User: The target is a glyoxalase/bleomycin resistance/dioxygenase family protein from Gammaproteobacteria.

Target sequence: MKPTAILIHVPNVAEGVVWYQQAFPQARAEYLPEFDFTLLHVGDFTIEVVQADEKVSEGKKGTVLYWQVKSLDAALEYLTSIGAKLYRGPMLIDGNNRMCQLEDPFGNLIGLKGQ

Starting nanobody, numbered sequentially along the chain: QVQLVESGGGLVQAGGSLRLSCTASGRTSSIRAMAWFRQAPGKEREFLATVLLLFDKTYYMDSVKGRFTISRDKGKNTVYLQMDSLKPEDTAVYYCTAAVPFLDGELYWGQGTQVTVSS

Folding the sequences together gives this model.
């Protein structure tokens, strides 16, 4: 098996898609008109912003996906400048490599790993 | 390329108010958010407030919420930071930023404006 997608549950999909396009500007957006849905492609992996409901919704508990960045400080300043909030870290992991977690504007966590 | 020019810094007494402004020029159609940061002597640079331009959503650092208000002129590429009930601990260089979500997500910085709050 191989990783293929993350589903990110948000209260408003239109706002969530716009925000995630700004947060991951390297992503290639593909609109699927049959489903009125936008895929955000990061190579062979997709970010899929979907409607939260009572069973699955935004949250800060459980699994956090980590993204590799070149400069942790630059990524933190950029993401904070568009409405993310530092939640945990930064902390040193190995050598000059660090990690942190940011809260998106909807209440989900984004992990960052880099120097 | 985006250039940012801040103004409105200065000396103010504790309890006073000050209004900063920042105007963007250059390739401004690509800007998606404008924000304010500050850096006090010997401290790390810290986020204060941002406005996302598409939906006009604002976010604040908890410690300034209620005292600081970010706003913008929708007809211009100008943002303001209204700072009320100023304290000596608000003394810092205040920076304006513009977020451009091109390929790598770029953050453009102004030169900074000094705010000094005296007791």
């Amino acid at each position: 098996m191989k990783p293929t997608a993350i589903l990110i549950h948000v209260p408003n999909v239109a706002e969530g898609v716009v925000w995630y396009q700004q947060a991951f500007p390297q992503a290639r957006a593909e609109y699927l008109p049959e489903f009125d849905f936008t895929l955000l492609h990061v190579g062979d992996f997709t970010i899929e912003v979907v409607q939260a409901d009572e069973k699955v919704s935004e949250g800060k508990k459980g699994t956090v996906l980590y993204w590799q960045v070149k400069s942790l400080d630059a990524a933190l300043e950029y993401l904070t400048s568009i409405g993310a909030k530092l939640y945990r870290g930064p902390m040193l992991i190995d050598g000059n490599n660090r990690m942190c977690q940011l809260e998106d504007p909807f209440g989900n966590l984004i992990g960052l790993k880099g120097q | 390329q985006v250039q940012l020019v801040e103004s409105g810094g200065g000396l103010v007494q504790a309890g006073g108010s000050l209004r900063l402004s920042c105007t963007a020029s250059g390739r401004t159609s690509s800007i998606r958010a404008m924000a304010w940061f500050r850096q006090a002597p010997g401290k790390e640079r810290e986020f204060l407030a941002t406005v996302l331009l598409l939906f006009d959503k604002t976010y604040y650092m908890d410690s300034v919420k209620g005292r600081f208000t970010i706003s913008r002129d929708k007809g211009k590429n100008t943002v303001y930071l209204q700072m009320d009930s100023l304290k000596p601990e608000d003394t810092a260089v205040y920076y304006c930023t513009a977020a451009v979500p091109f390929l790598d997500g770029e953050l453009y910085w102004g030169q900074g404006t000094q705010v000094t709050v005296s007791s």

Model: All structures and binding effects here are computed, not measured.

User: The first round changes the binder's R to G at position 32. What happens?

Model: Predicted affinity is lower. In CDR1, R32 rests against the target's Q22, which glycine only grazes. A new hydrogen bond from the binder's D104 to the target's Q26 apparently doesn't compensate.

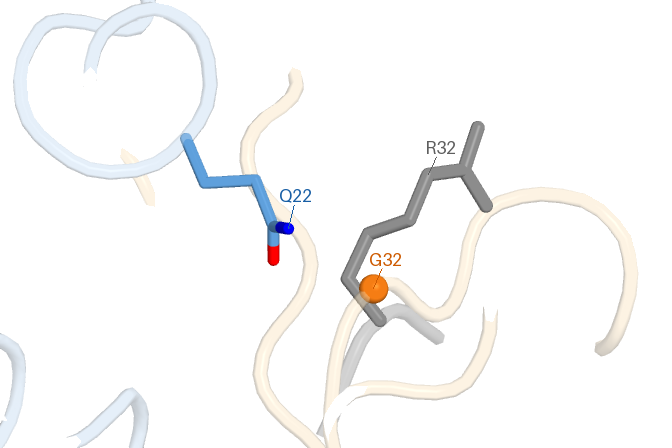
R to G at position 32 beside Q22, with the old side chain gray, the new one orange and target residues blue. Only one of the repeated predictions is pictured each time, with dashes for its possible hydrogen bonds; the discussion ignores those that don't recur across predictions.

User: And A to M at position 99?

Model: It ranks far lower, with no reliable binding pose. A99 in CDR3 lies against the target's Y78, where methionine may be too long to fit.

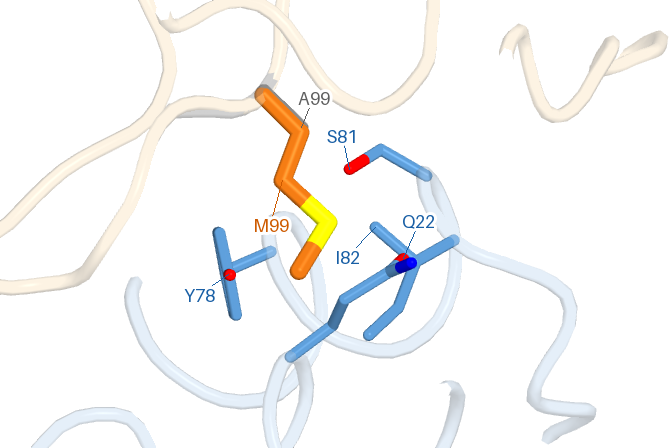
A to M at position 99, overlaid on the template's pose near Y78, S81 and I82.

User: What about Y to S at position 59, P to L at 101, F to L at 102 and G to E at 105?

Model: Predicted affinity is far lower, and the placement becomes uncertain. Y59 in CDR2 covers the target's G83 and P105, while the CDR3 residues only brush the region around its P25. Losing the tyrosine ring could matter, but no edit is isolated here.

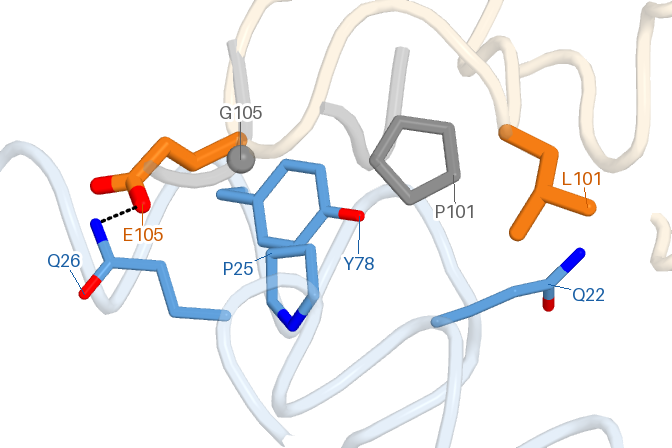
G to E at position 105 and P to L at 101, near Q22, P25, Q26 and Y78.

User: Next is T to H at position 50, D to F at 104 and E to F at 106.

Model: This variant ranks far lower and has no dependable pose. T50 in CDR2 sits against the target's S81 and hydrogen-bonds to its backbone, whereas the two acidic residues hardly reach the target. Histidine may crowd that spot, though the phenylalanines could also disturb CDR3.

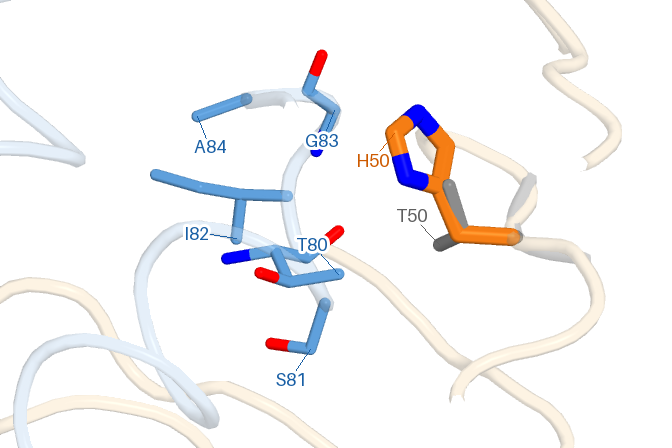
T to H at position 50, overlaid on the template's pose near T80, S81 and I82.

User: How about A to F at position 33, K to H at 57 and L to N at 107?

Model: Predicted affinity is far lower, with no convincing complex. In the template, A33 touches the target's I82, K57 forms a salt bridge with its E15, and L107 lies across its E77, Y78 and S81. Added bulk, lost charge or lost hydrophobic surface could each contribute.

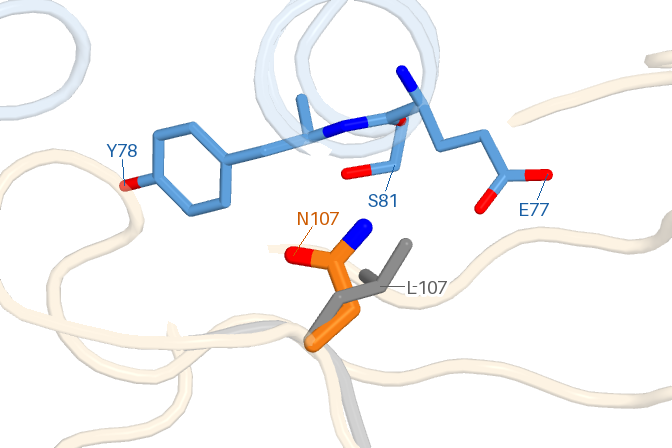
L to N at position 107, overlaid on the template's pose near E77, Y78 and S81.

User: And G to E at position 105 alone?

Model: The ranking is essentially unchanged, so the template stays. Glycine skims the target's P25 and Y78, and glutamate finds no lasting partner. The binder's F102 gains contact with P25, and E106 meets Y78 as A99 leaves it. This edit alone therefore doesn't explain the third round.

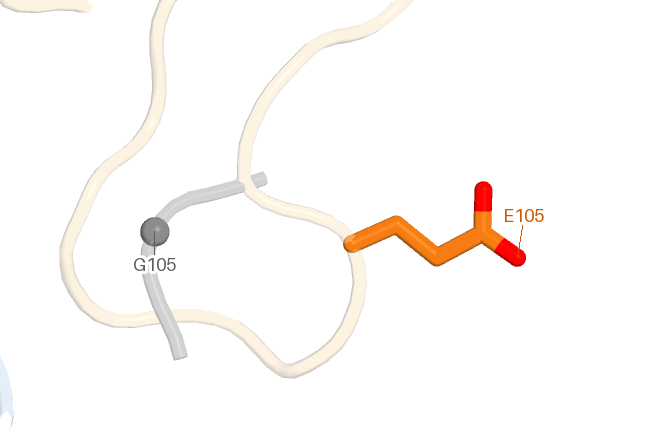
G to E at position 105, with the old binder overlaid on the new pose and no target residue close enough to draw.

User: Now take A to W at position 33, L to E at 52, V to M at 100 and P to M at 101.

Model: That ranks far lower, and no pose is trustworthy. A33 and L52 both contact the target's I82, while V100 and P101 are peripheral. A big ring and a charge may suit that hydrophobic spot poorly, but their effects can't be separated.

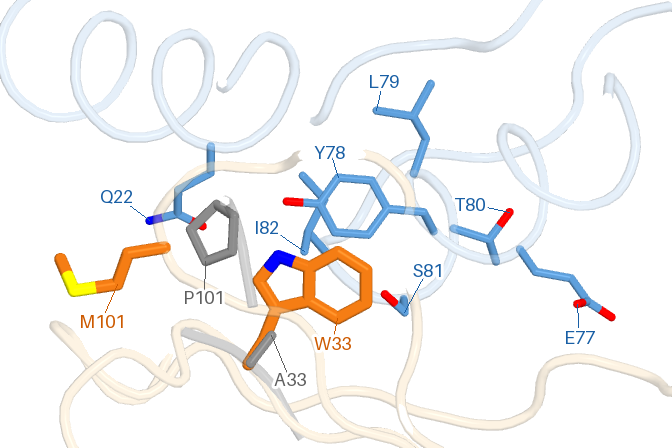
A to W at position 33 and P to M at 101, overlaid on the template's pose near Q22, Y78 and I82.

User: What does L to H at position 103 do?

Model: Predicted affinity is higher, and this becomes the template. Both side chains only glance off the target's P25 and Q26, so the contacts don't explain the gain.

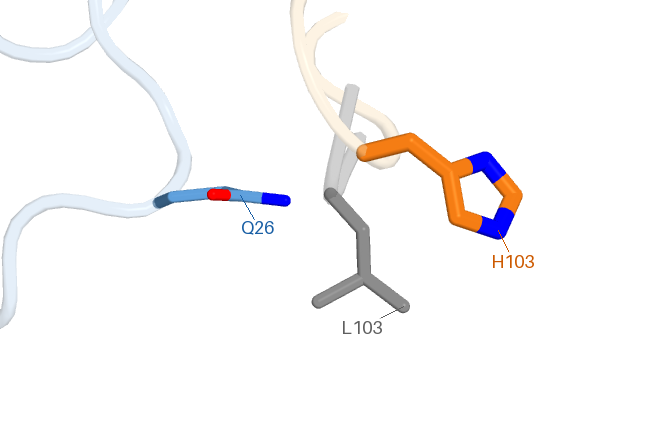
L to H at position 103 beside Q26.

User: And T to D at position 50?

Model: The design ranks far lower, without a credible pose. Threonine's hydroxyl can donate a hydrogen bond to the backbone of the target's S81. Aspartate normally can't, and would probably bury a charge there.

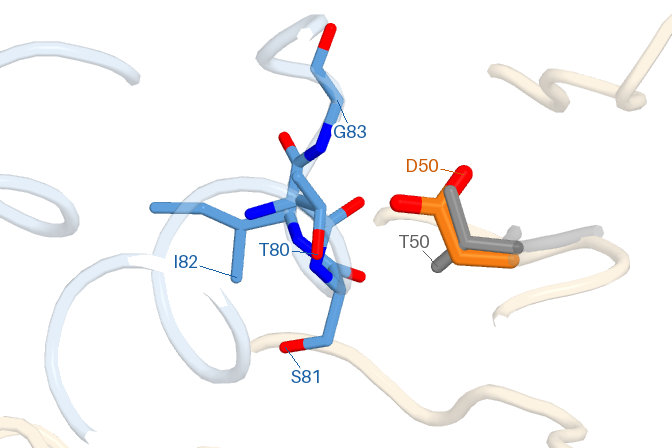
T to D at position 50, near T80, S81, I82 and G83.

User: What about P to S at position 101?

Model: Predicted affinity is lower. In this template, P101 leans on the target's P25, while serine makes no persistent contact. Proline may also help hold CDR3 in shape.

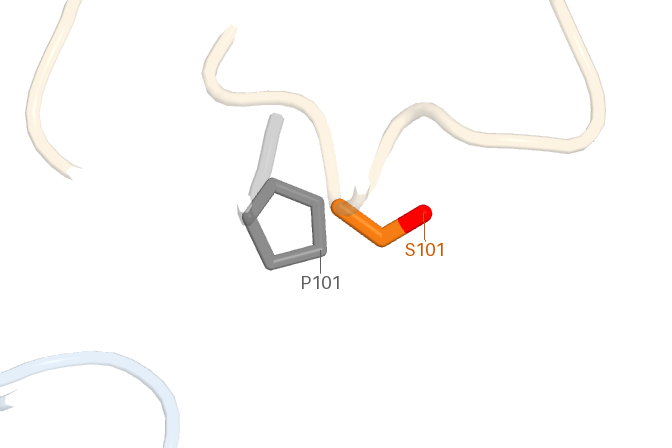
P to S at position 101, with the old binder overlaid on the new pose and no target residue within drawing range.

User: Next come L to F at position 52, F to Y at 102 and L to K at 107.

Model: Together they rank far lower, leaving the pose unresolved. F102 has little contact to lose, but L52 meets the target's I82, and L107 spans its E77, Y78 and S81. The leucines' shapes may matter, and offering E77 a lysine doesn't rescue the combination.

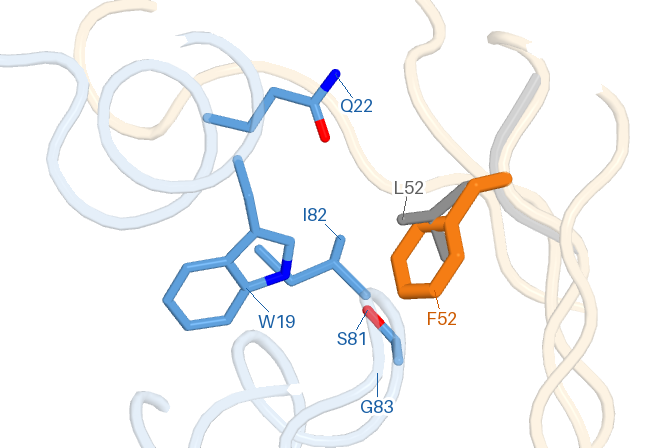
L to F at position 52, overlaid on the template's pose near W19, Q22 and I82.

User: How about R to N at position 32, K to N at 57, V to S at 100 and P to Y at 101?

Model: Predicted affinity is far lower, and the binder has no clear placement. The edits replace residues touching the target's Q22, E15 and P25, along with a valine just within reach of its Y78. No single cause stands out.

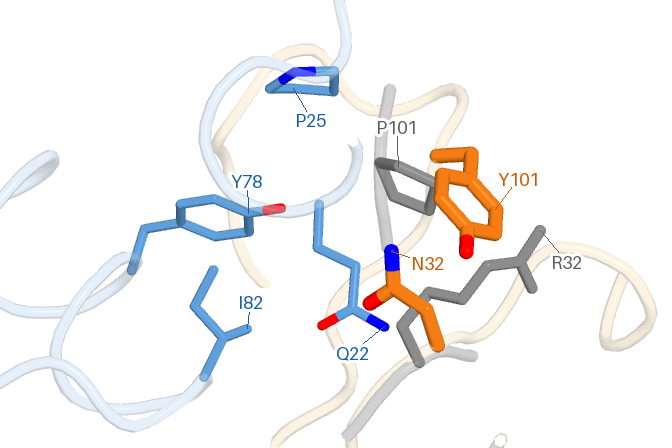
P to Y at position 101 and R to N at 32, near Q22, P25, Y78 and I82.

User: And A to E at position 35?

Model: It ranks far lower, with no reliable pose. A35 sits against the target's S81, probably with little room for a longer, charged side chain.

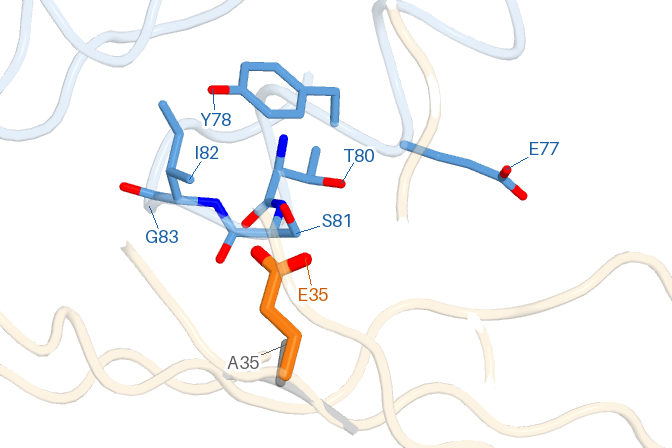
A to E at position 35, overlaid on the template's pose near E77, T80 and S81.

User: What happens with A to N at position 33?

Model: Predicted affinity is far lower. Asparagine keeps alanine's contact with the target's I82 and adds a hydrogen bond to the backbone of its S81. The binder's T50 also reaches I82, but its F37 loses the target's E77. The new bond may not repay the cost of burying a larger, polar group.

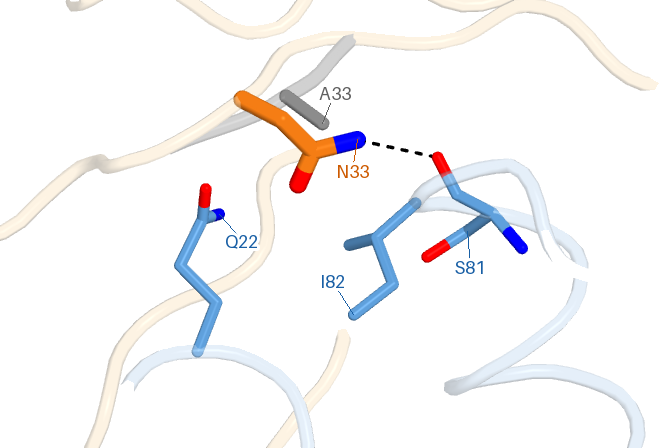
A to N at position 33, near Q22, S81 and I82.

User: Consider L to G at position 52, L to F at 54, F to Y at 55 and G to A at 105.

Model: This set ranks far lower and yields no dependable complex. L52 contacts the target's I82, L54 and F55 cover its V18, and G105 is marginal. Reshaping so much of CDR2's hydrophobic face is a plausible cause.

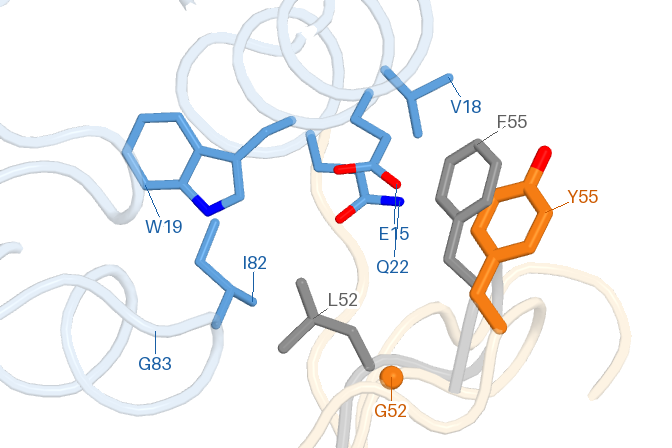
F to Y at position 55 and L to G at 52, overlaid on the template's pose near E15, V18, W19 and I82.

User: And L to F at position 53, F to N at 102 and G to Y at 105?

Model: Predicted affinity is higher, making this the new template. Where glycine hardly made contact, Y105 hydrogen-bonds to the backbone of the target's A23 and nestles against its P25, A75 and Y78. F53 has no stable contact, and N102 only a faint one. The binder's H103 settles onto the target's P25 and Q26, and F55 reaches its A14, while A33 leaves its I82. Tyrosine, offering both a ring and a hydroxyl, is the likeliest contributor, though it isn't tested alone.

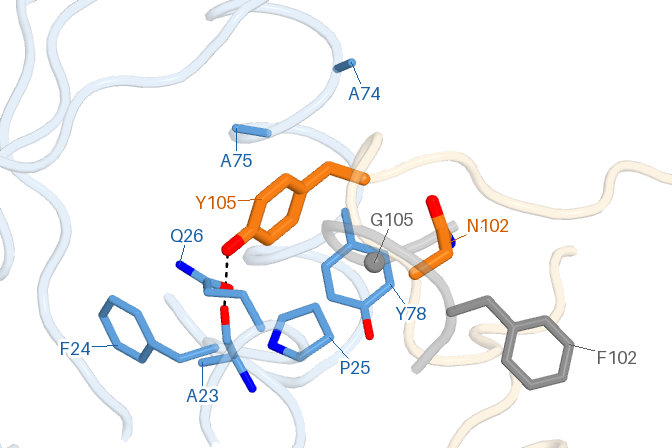
G to Y at position 105 and F to N at 102, near A23, P25, A75 and Y78.

User: What about R to G at position 32, L to P at 54, K to I at 57 and H to E at 103?

Model: The variant ranks higher and takes over as the template. G32 now hydrogen-bonds through its backbone to the target's Q22. I57 trades the salt bridge for packing against the target's E15 and V18, perhaps standing in as position 54 leaves V18. E103 retains only a light touch on the target's P25. Nearby, L52 gains the target's W19, and F55 loses its A14 and E15. Glycine at 32 ranks lower alone in the first round, so its value seems to depend on context.

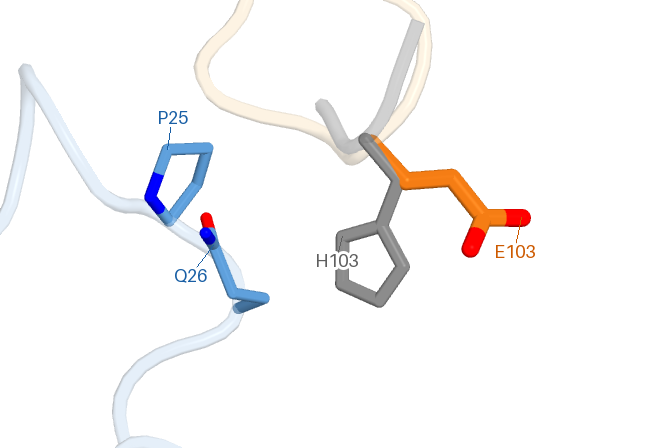
H to E at position 103, near P25 and Q26.

User: And G to R at position 32, L to F at 52, Y to G at 105 and L to T at 107?

Model: Predicted affinity is far lower, with no convincing pose. Every edited residue contacts the target: G32 at Q22, L52 at W19, Q22 and I82, Y105 around P25 and Y78, and L107 at E77 and S81. Any of these changes could be responsible.

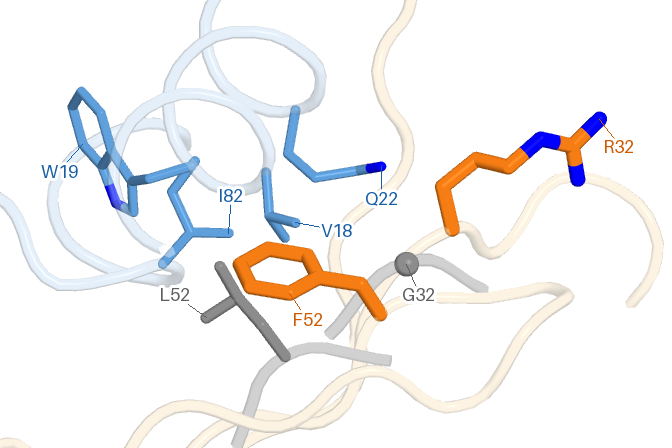
L to F at position 52 and G to R at 32, near V18, W19, Q22 and I82.

User: Which design is best overall?

Model: The template from round seventeen ranks far higher than the start and has a confidently predicted interface. It carries G32, F53, P54, I57, N102, E103 and Y105.

Its sequence is: QVQLVESGGGLVQAGGSLRLSCTASGRTSSIGAMAWFRQAPGKEREFLATVLFPFDITYYMDSVKGRFTISRDKGKNTVYLQMDSLKPEDTAVYYCTAAVPNEDYELYWGQGTQVTVSS

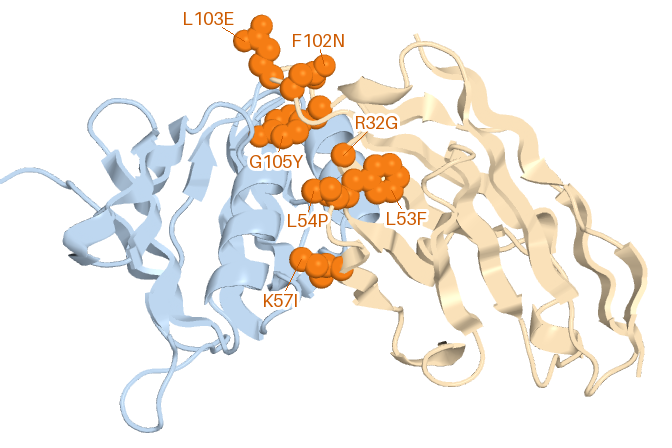
The final complex, with the target pale blue, the binder pale orange and side chains that differ from the start as orange spheres.

User: What does this target want from a binder?

Model: The predictions favor a close fit to its helical stretch from E77 to I82. That means small alanines at binder positions 33, 35 and 99, and threonine at 50 to bond with the target's S81 backbone. L107 and the framework's F37, F47 and W109 pack along this stretch, while R45 pairs with the target's E77.

On the neighboring helix, the target's E15, V18 and W19 are covered by the binder's hydrophobic L52, F55 and I57, plus Y59, which also hydrogen-bonds to E15. The backbones of G32 and F53 bond to the target's Q22. In CDR3, the predictions favor proline at 101 and, with its accompanying edits, tyrosine at 105 between the target's P25 and Y78.

They disfavor extra bulk at 33, 35 and 99, and acidic side chains at 35 and 50. Replacing L52 or L107 always ranks far lower, though only combinations test this. Polar residues are better tolerated at the edge, at 102 and 103.